Reading mutations in an antibody against a RelE/ParE toxin

The target is a type II toxin-antitoxin system RelE/ParE family toxin from Gammaproteobacteria: MFENVRIRPEAELDLQDAYSYFEQCRIGLGADFMECVQIALAKISSDYQHYPLVYKSIRRILVRRFPYAVFFKKVNDIIIVFAVLHCARKTMTWRART

The starting binder is an antibody Fv: VH: EVQLVESGGGLVQPKGSLKLSCAASGFTFDVYNMNWVRQAPGKGLEWVARINHQLLSYVTYYADSVKDRFTISRDDSQSMLYLQMNNLKTEDTAMYYCVRGSFDYWGQGTSVTVSS VL: DIQMTQSPASLSASVGETVTITCRASGNIRNFLAWFQQKQGKSPQLLVYNANKLFDGVPSRFSGSGSGTQYSLKINSLQPEDFGSYYCQHNFGNIWTFGGGTKLEIK

A model of the two together, with the target as the first chain:
Amino acid sequence: MFENVRIRPEAELDLQDAYSYFEQCRIGLGADFMECVQIALAKISSDYQHYPLVYKSIRRILVRRFPYAVFFKKVNDIIIVFAVLHCARKTMTWRART
Amino acid sequence: EVQLVESGGGLVQPKGSLKLSCAASGFTFDVYNMNWVRQAPGKGLEWVARINHQLLSYVTYYADSVKDRFTISRDDSQSMLYLQMNNLKTEDTAMYYCVRGSFDYWGQGTSVTVSS
Amino acid sequence: DIQMTQSPASLSASVGETVTITCRASGNIRNFLAWFQQKQGKSPQLLVYNANKLFDGVPSRFSGSGSGTQYSLKINSLQPEDFGSYYCQHNFGNIWTFGGGTKLEIK
């Protein structure tokens, strides 16, 4: 894990759900998704400010190759990831976790 | 291309300990859950343990037959999977396989014999 | 935990025949069911996952079916290389189990 990134339990469940979904589509696709999430986390770990605010202090980065987004905010020196959701999900799903 | 190579098997006395290793290569190890599966001589397959990858908090799961005696662990920087086996019993005698989380790739196995 | 009952324990058949192996789960596993082949002296190899999806490189004479608690592996037109042991496995939930296995022998 990147030292300045913390994933909340709700976002861990999002990742587990997405992983299971993609593995049901095809073996290995869940691992591909997780690799793309890791790349997204590396980007926000090194340069979170490049990613736009989408609501109050909340920022969003898109996951490459997959229709998912990582929702996060910076609190002091730590980046908190609180949702990893399909881009078509309702805004209230991740706002309710703030 | 994908390779899983187990090592550390051998002969050990009951109540003894042994640590198995699995060297992984040819894939992005740190985004895969990993498993140990065993097969006693002339018997069927038994799932032993799983460890989730880092983004799933490295959560571990064990079969009842090995719970509290075996510990699965991983070192993602070295692409290594481990199985620490304590308080070994003759029933633990088996070929131990390192298995990638989708069960799509299996190692060749390492043999463990628990005998007086 | 969910237990897998695999049958038959052994099966004799000739090249060219069609055989079916079955697994029954003690609870609904929602198609989280895989089939493996193990040739003598070798590691198991994945054949079918999610009950009915053929793994890459597996011949189309293999097929999986079923739902709920009842699942089957069918092998059409057996070839000499198909003889060996077969296992089902569920991966529903957190604790996973294999069936007892089926040894497929040449008649």
């Amino acid at each position: 894990m990147f030292e300045n990134v913390r994933i909340r339990p709700e976002a861990e469940l999002d990742l587990q759900d997405a992983y299971s979904y993609f593995e049901q589509c095809r073996i290995g696709l869940g691992a591909d998704f997780m690799e793309c999430v890791q790349i997204a986390l590396a980007k926000i770990s090194s340069d979170y400010q490049h990613y736009p605010l989408v609501y109050k202090s909340i920022r969003r980065i898109l996951v490459r190759r997959f229709p998912y987004a990582v929702f996060f905010k910076k609190v002091n020196d730590i980046i908190i990831v609180f949702a990893v959701l399909h881009c078509a999900r309702k805004t209230m799903t991740w706002r309710a976790r703030t | 291309e994908v390779q899983l190579v187990e090592s550390g098997g051998g002969l050990v006395q009951p109540k003894g300990s042994l640590k198995l290793s699995c060297a992984a290569s040819g894939f992005t190890f740190d985004v895969y859950n990993m498993n140990w599966v065993r097969q006693a001589p002339g018997k069927g397959l038994e799932w032993v343990a799983r460890i989730n990858h880092q983004l799933l908090s490295y959560v571990t799961y064990y079969a009842d037959s090995v719970k509290d005696r075996f510990t699965i662990s991983r070192d993602d920087s070295q692409s290594m999977l481990y199985l620490q086996m304590n308080n070994l019993k003759t029933e633990d005698t088996a070929m131990y396989y390192c298995v990638r989380g989708s069960f799509d790739y299996w190692g060749q196995g390492t043999s463990v014999t628990v005998s007086s | 935990d969910i237990q897998m009952t695999q049958s038959p324990a052994s099966l004799s058949a000739s090249v060219g025949e069609t055989v079916t192996i079955t697994c029954r789960a003690s609870g609904n596993i929602r198609n989280f069911l895989a089939w493996f082949q193990q040739k003598q002296g070798k590691s198991p190899q994945l054949l079918v996952y999610n009950a009915n999806k053929l793994f890459d490189g597996v011949p189309s004479r293999f097929s999986g079916s079923g739902s709920g608690t009842q699942y089957s592996l069918k092998i059409n037109s057996l070839q000499p290389e198909d003889f060996g042991s077969y296992y089902c496995q569920h991966n529903f939930g957190n604790i996973w189990t294999f069936g007892g296995g089926t040894k497929l022998e040449i008649k």

The site spans the target's helical residues from E12 to L41, the intervening loop carrying R26 and I27, and the N-terminal M1. Binder residues are marked HC (heavy chain) or LC (light chain) and numbered sequentially along each chain; unmarked residues belong to the target. Every structure and outcome here is computed, and nothing is measured. Each variant is built on and compared with the incumbent, the best design so far.

Problem: What does HC S57K + LC D56Q do to the starting design?

Solution: The modelled interaction gets weaker. HC S57 hydrogen-bonds to E12 and LC D56 forms a salt bridge with R26, but the variant cannot be placed reliably. Glutamine lacks the charge for that bridge, and lysine may be too long to use E12.

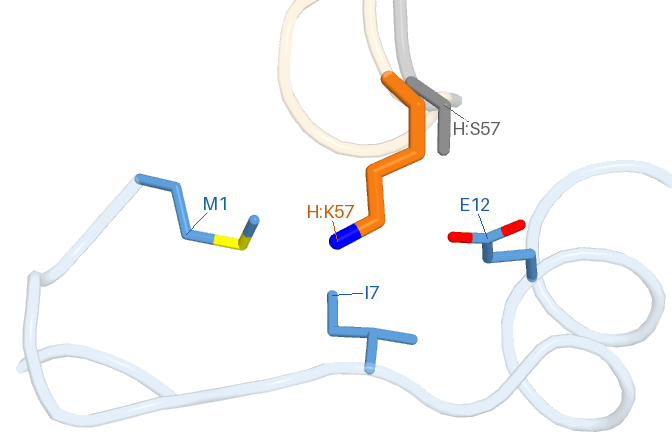
HC S57K near target M1, I7 and E12, with the old side chain gray, the new one orange and target residues blue. In every panel, a dashed line is a polar contact in that particular model; the discussion ignores those that don't recur across predictions.

Problem: How does HC L55G + HC S57R fare?

Solution: It is computed to be unfavorable, and its docking is uncertain. Glycine removes the leucine side chain that nestles against M1, M34, V37 and Q38. Arginine complements E12 in charge, but may not fit where serine does.

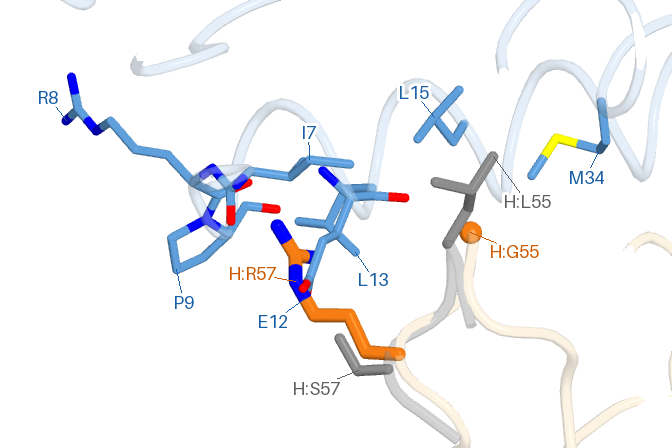
HC L55G + HC S57R overlaid on the incumbent's pose, near target I7, E12, L15 and M34.

Problem: What follows from HC N33D + LC Y49M?

Solution: The pair is predicted to destabilize the complex greatly, leaving no dependable model. HC N33 only grazes Y19, while the ring of framework residue LC Y49 lies against R26 and I27. Losing that flat surface, or adding charge beside Y19, could be responsible.

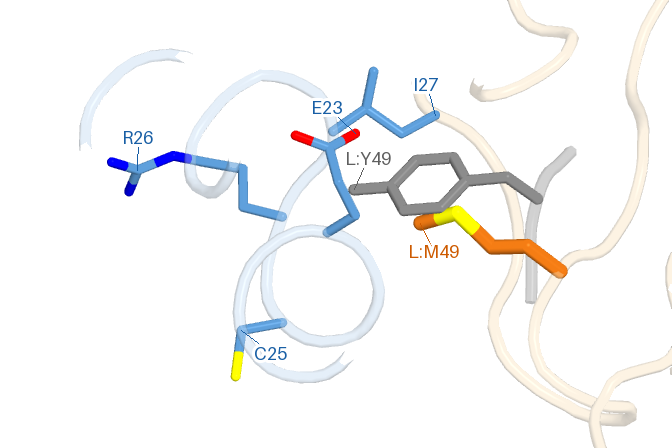
LC Y49M beside target E23, C25, R26 and I27.

Problem: What is the effect of HC S102P + LC N50D?

Solution: The modelled interaction gets much weaker, with no settled arrangement. HC S102 hydrogen-bonds to E23, and LC N50 to the backbone of Q24. Proline constrains CDR-H3, while aspartate probably cannot replace asparagine as a hydrogen-bond donor.

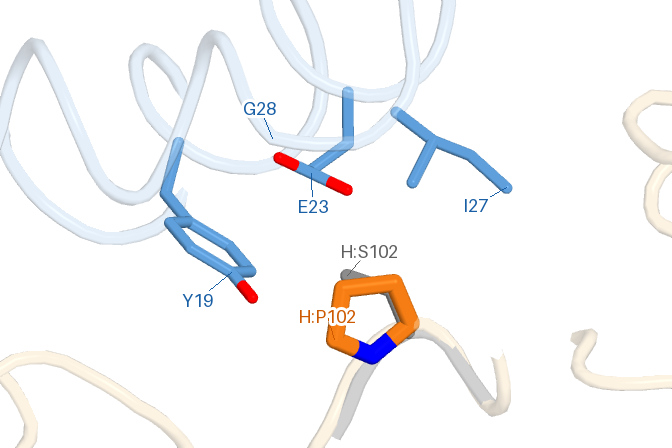
HC S102P overlaid on the incumbent's pose, near target Y19, E23, I27 and G28.

Problem: How does HC L56F + LC K53E compare?

Solution: It is computed to be highly unfavorable, and its contacts are unresolved. HC L56 sits among L15, Q16 and M34, where a rigid ring may fit poorly. Glutamate also cannot donate the hydrogen bond that LC K53 gives the Q24 backbone.

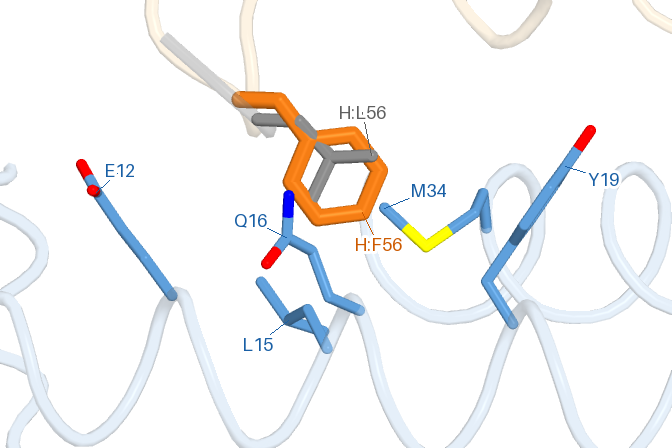
HC L56F among target E12, L15, Q16, Y19 and M34.

Problem: What about HC Y32L + HC L56F?

Solution: These mutations are predicted to destabilize the complex severely, and no trustworthy geometry emerges. HC Y32 covers target A31, which leucine may reach less well. HC L56F now appears in two poor variants, casting suspicion on it without isolating it.

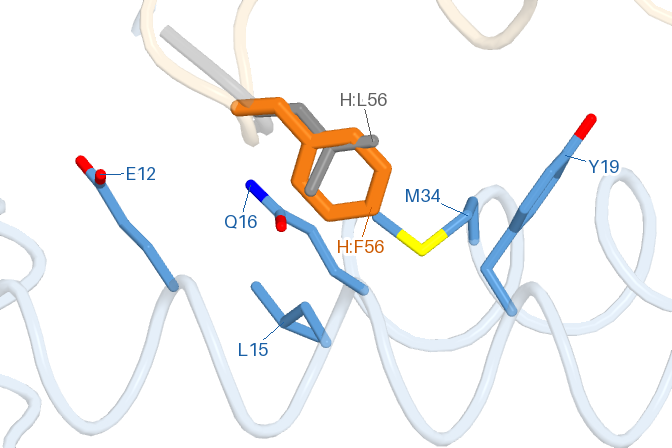
HC L56F with target L15, Q16 and M34 nearby.

Problem: What does HC N33L + HC L56D + LC F55Y bring?

Solution: The modelled interaction is far weaker, and the placement is unclear. Aspartate puts charge where HC L56 meets nonpolar L15 and M34, a plausible cost. The effects of leucine near Y19 and of a hydroxyl on LC F55, which contacts I27, cannot be separated from it.

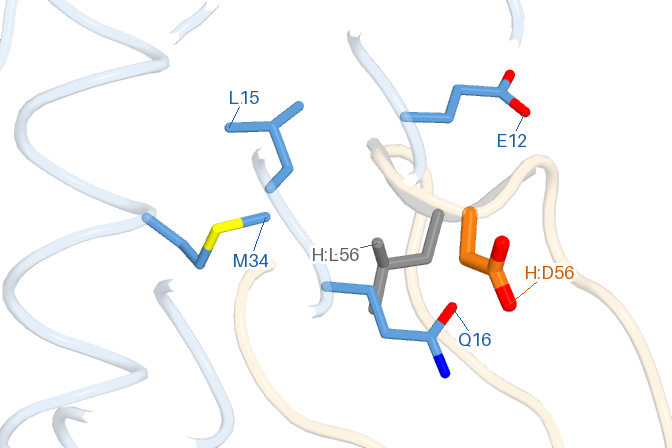
HC L56D overlaid on the incumbent's pose, near target E12, L15, Q16 and M34.

Problem: What results from HC V31A + HC N33H + LC W96Y?

Solution: The modelled interaction gets stronger, and this variant becomes the incumbent. HC H33 rests against Y19, which asparagine only brushed, suggesting useful ring-to-ring contact. HC A31 keeps valine's contact with target A31 but loses M34 and E35. Neither residue at LC 96 touches the target consistently. Elsewhere, HC H53 gains Q38, HC L55 gains I7, and HC L56 trades M34 for E12. The credit belongs to the whole set.

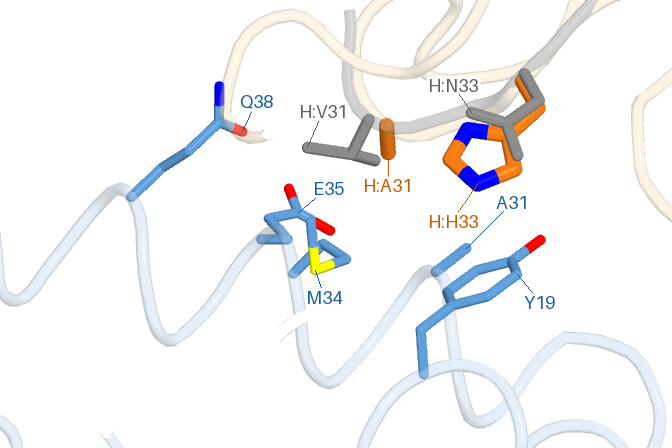
HC V31A + HC N33H near target Y19, A31, M34, E35 and Q38.

Problem: Starting from that design, what does HC H53P + HC S102G do?

Solution: It is predicted to stabilize the complex, and both mutations are carried forward. HC H53 leans on M34 and Q38, whereas proline only skims M34. Glycine gives up the hydrogen bond from HC S102 to E23 and most of its contact with I27.

Those losses do not explain the gain, but neighbors shift too. The HC D30 backbone bonds to Q38, and HC L56 regains M34, though HC L55 leaves I7. LC N50 loses a hydrogen bond to Q24 but still holds its backbone and adds that of E23. Altered loop shapes may seat these residues better.

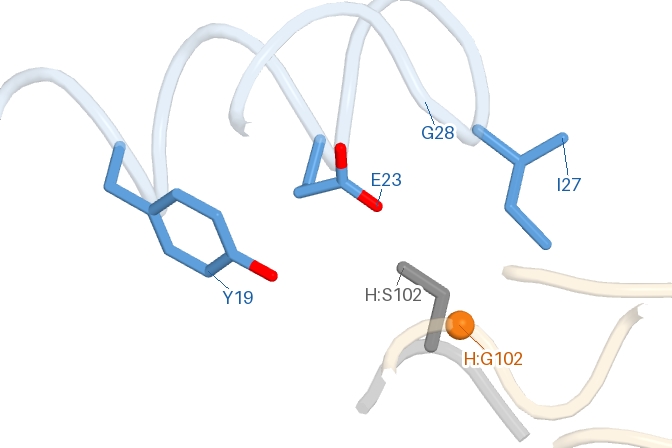
HC S102G near target Y19, E23, I27 and G28.

Problem: How does HC H33L + HC Q54F + HC L56S fare?

Solution: The combination is computed to be very unfavorable, with no credible docking. It removes the histidine ring from Y19, the hydrogen bond from HC Q54 to the M1 backbone, and the leucine from L15, Q16 and M34. Serine is probably too small and polar for that last patch.

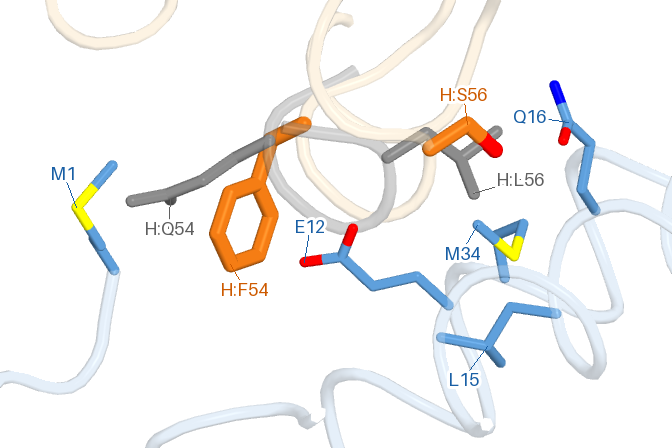
HC L56S + HC Q54F near target M1, L15, Q16 and M34.

Problem: What happens with HC S57G + LC N50F?

Solution: The modelled interaction weakens sharply, and the binder's position is left in doubt. Neither new residue has a polar side chain, so the likely costs are the hydrogen bonds from HC S57 to E12 and from LC N50 to the E23 and Q24 backbone.

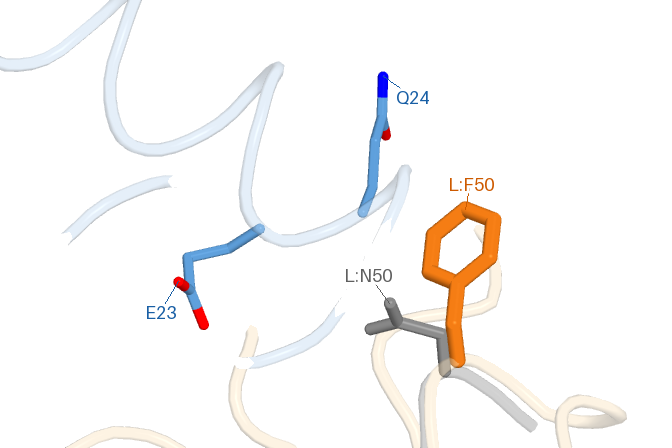
LC N50F beside target E23 and Q24.

Problem: What comes of HC Y32V + HC L55P + LC N50P?

Solution: A large destabilization is predicted, without a reliable structure. Valine offers target A31 less surface than tyrosine does. The prolines replace the leucine against M34, V37 and Q38 and the asparagine holding the E23 and Q24 backbone, and may also distort both loops.

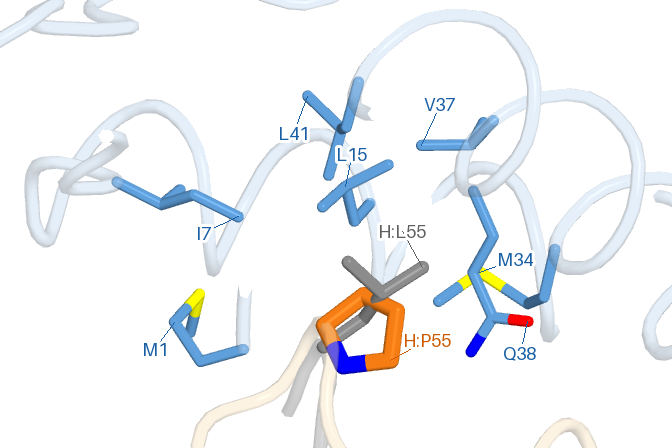
HC L55P among target M1, M34, V37, Q38 and L41.

Problem: How does HC T28S + LC F55M compare?

Solution: The modelled interaction is essentially unchanged, and the incumbent stays. Serine keeps threonine's hydrogen bond to E35, though not its close packing, and methionine covers I27 as phenylalanine does. A hydroxyl and a nonpolar side chain, respectively, seem sufficient.

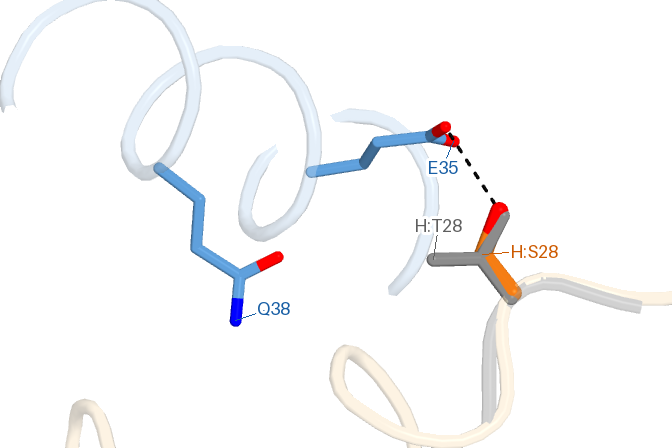
HC T28S near target E35 and Q38.

Problem: What is the effect of HC L55F + HC S57D?

Solution: It is computed to be strongly unfavorable, and the new contacts cannot be determined. Phenylalanine may crowd leucine's niche by M34 and V37. Aspartate replaces the serine bonded to E12 and would be expected to repel that glutamate.

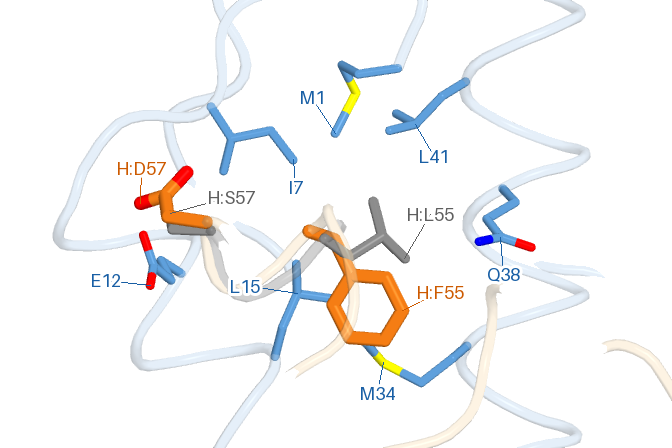
HC L55F + HC S57D overlaid on the incumbent's pose, near target M1, E12, M34 and Q38.

Problem: What does HC D30S + HC Q54L do?

Solution: The pair is computed to be favorable and joins the incumbent. HC D30 bonds to Q38 through its backbone, whereas serine uses its side chain and removes a negative charge from a site containing E35. HC L54 loses glutamine's bond to the M1 backbone but keeps contact with M1, plausibly a better nonpolar match. Either could contribute, despite HC L55 losing M1 and HC L56 losing L15.

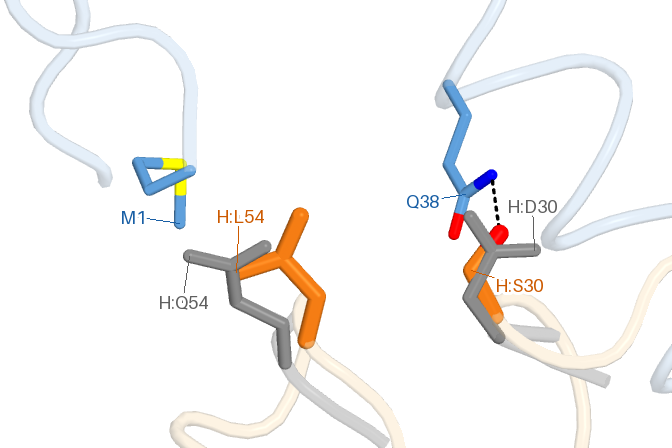
HC Q54L + HC D30S beside target M1 and Q38.

Problem: What follows from HC L54E + LC Y49D?

Solution: The modelled interaction gets much weaker, and no convincing arrangement is found. Glutamate brings charge to leucine's contact with M1. Aspartate might attract R26, but cannot cover R26 and I27 as the tyrosine ring does.

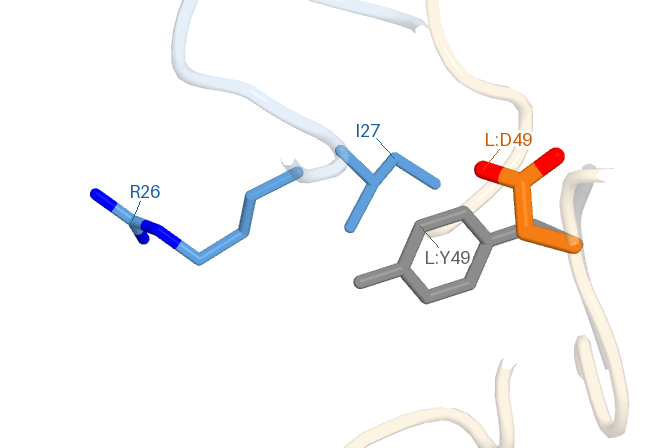
LC Y49D overlaid on the incumbent's pose, beside target R26 and I27.

The best design overall carries HC D30S + V31A + N33H + H53P + Q54L + S102G and LC W96Y. Its interface is confidently modelled, and it is predicted to be far more favorable than the start.

Its sequence is: VH: EVQLVESGGGLVQPKGSLKLSCAASGFTFSAYHMNWVRQAPGKGLEWVARINPLLLSYVTYYADSVKDRFTISRDDSQSMLYLQMNNLKTEDTAMYYCVRGGFDYWGQGTSVTVSS VL: DIQMTQSPASLSASVGETVTITCRASGNIRNFLAWFQQKQGKSPQLLVYNANKLFDGVPSRFSGSGSGTQYSLKINSLQPEDFGSYYCQHNFGNIYTFGGGTKLEIK

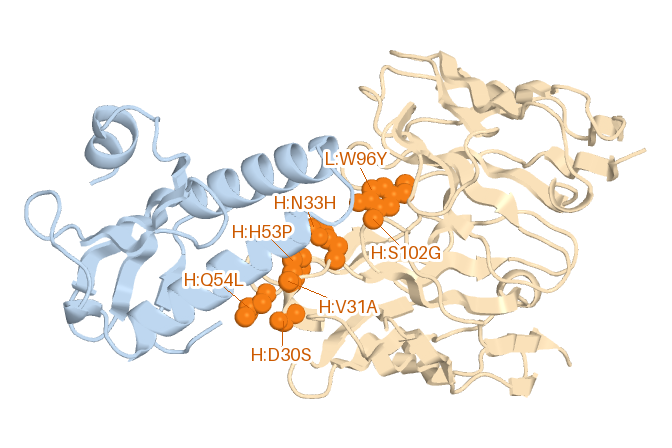
The whole final complex, with the target pale blue, the binder pale orange and side chains that differ from the start as orange spheres.

Because mutations always come in groups, the preferences at single positions are inferences. The predictions favor leucines at HC 54, 55 and 56, covering M1, the M34/V37/Q38 patch and Q16/M34. They favor rings at HC 32 against target A31, HC 33 against Y19 and LC 49 against R26 and I27, plus phenylalanine or methionine at LC 55 for I27. Small hydroxyl side chains suit HC 28, 30 and 57, facing E35, Q38 and E12, and asparagine at LC 50 suits the E23/Q24 backbone. The best design also has alanine, proline and glycine at HC 31, 53 and 102, so fuller contact at every position is not required.

The predictions disfavor variants that put bulky rings at HC 55 or 56, strip away those leucines, or add acidic groups at nonpolar contacts. Every variant that replaces HC S57, LC Y49 or LC N50 is also computed to be less favorable, even when it offers a charge opposite to the target's.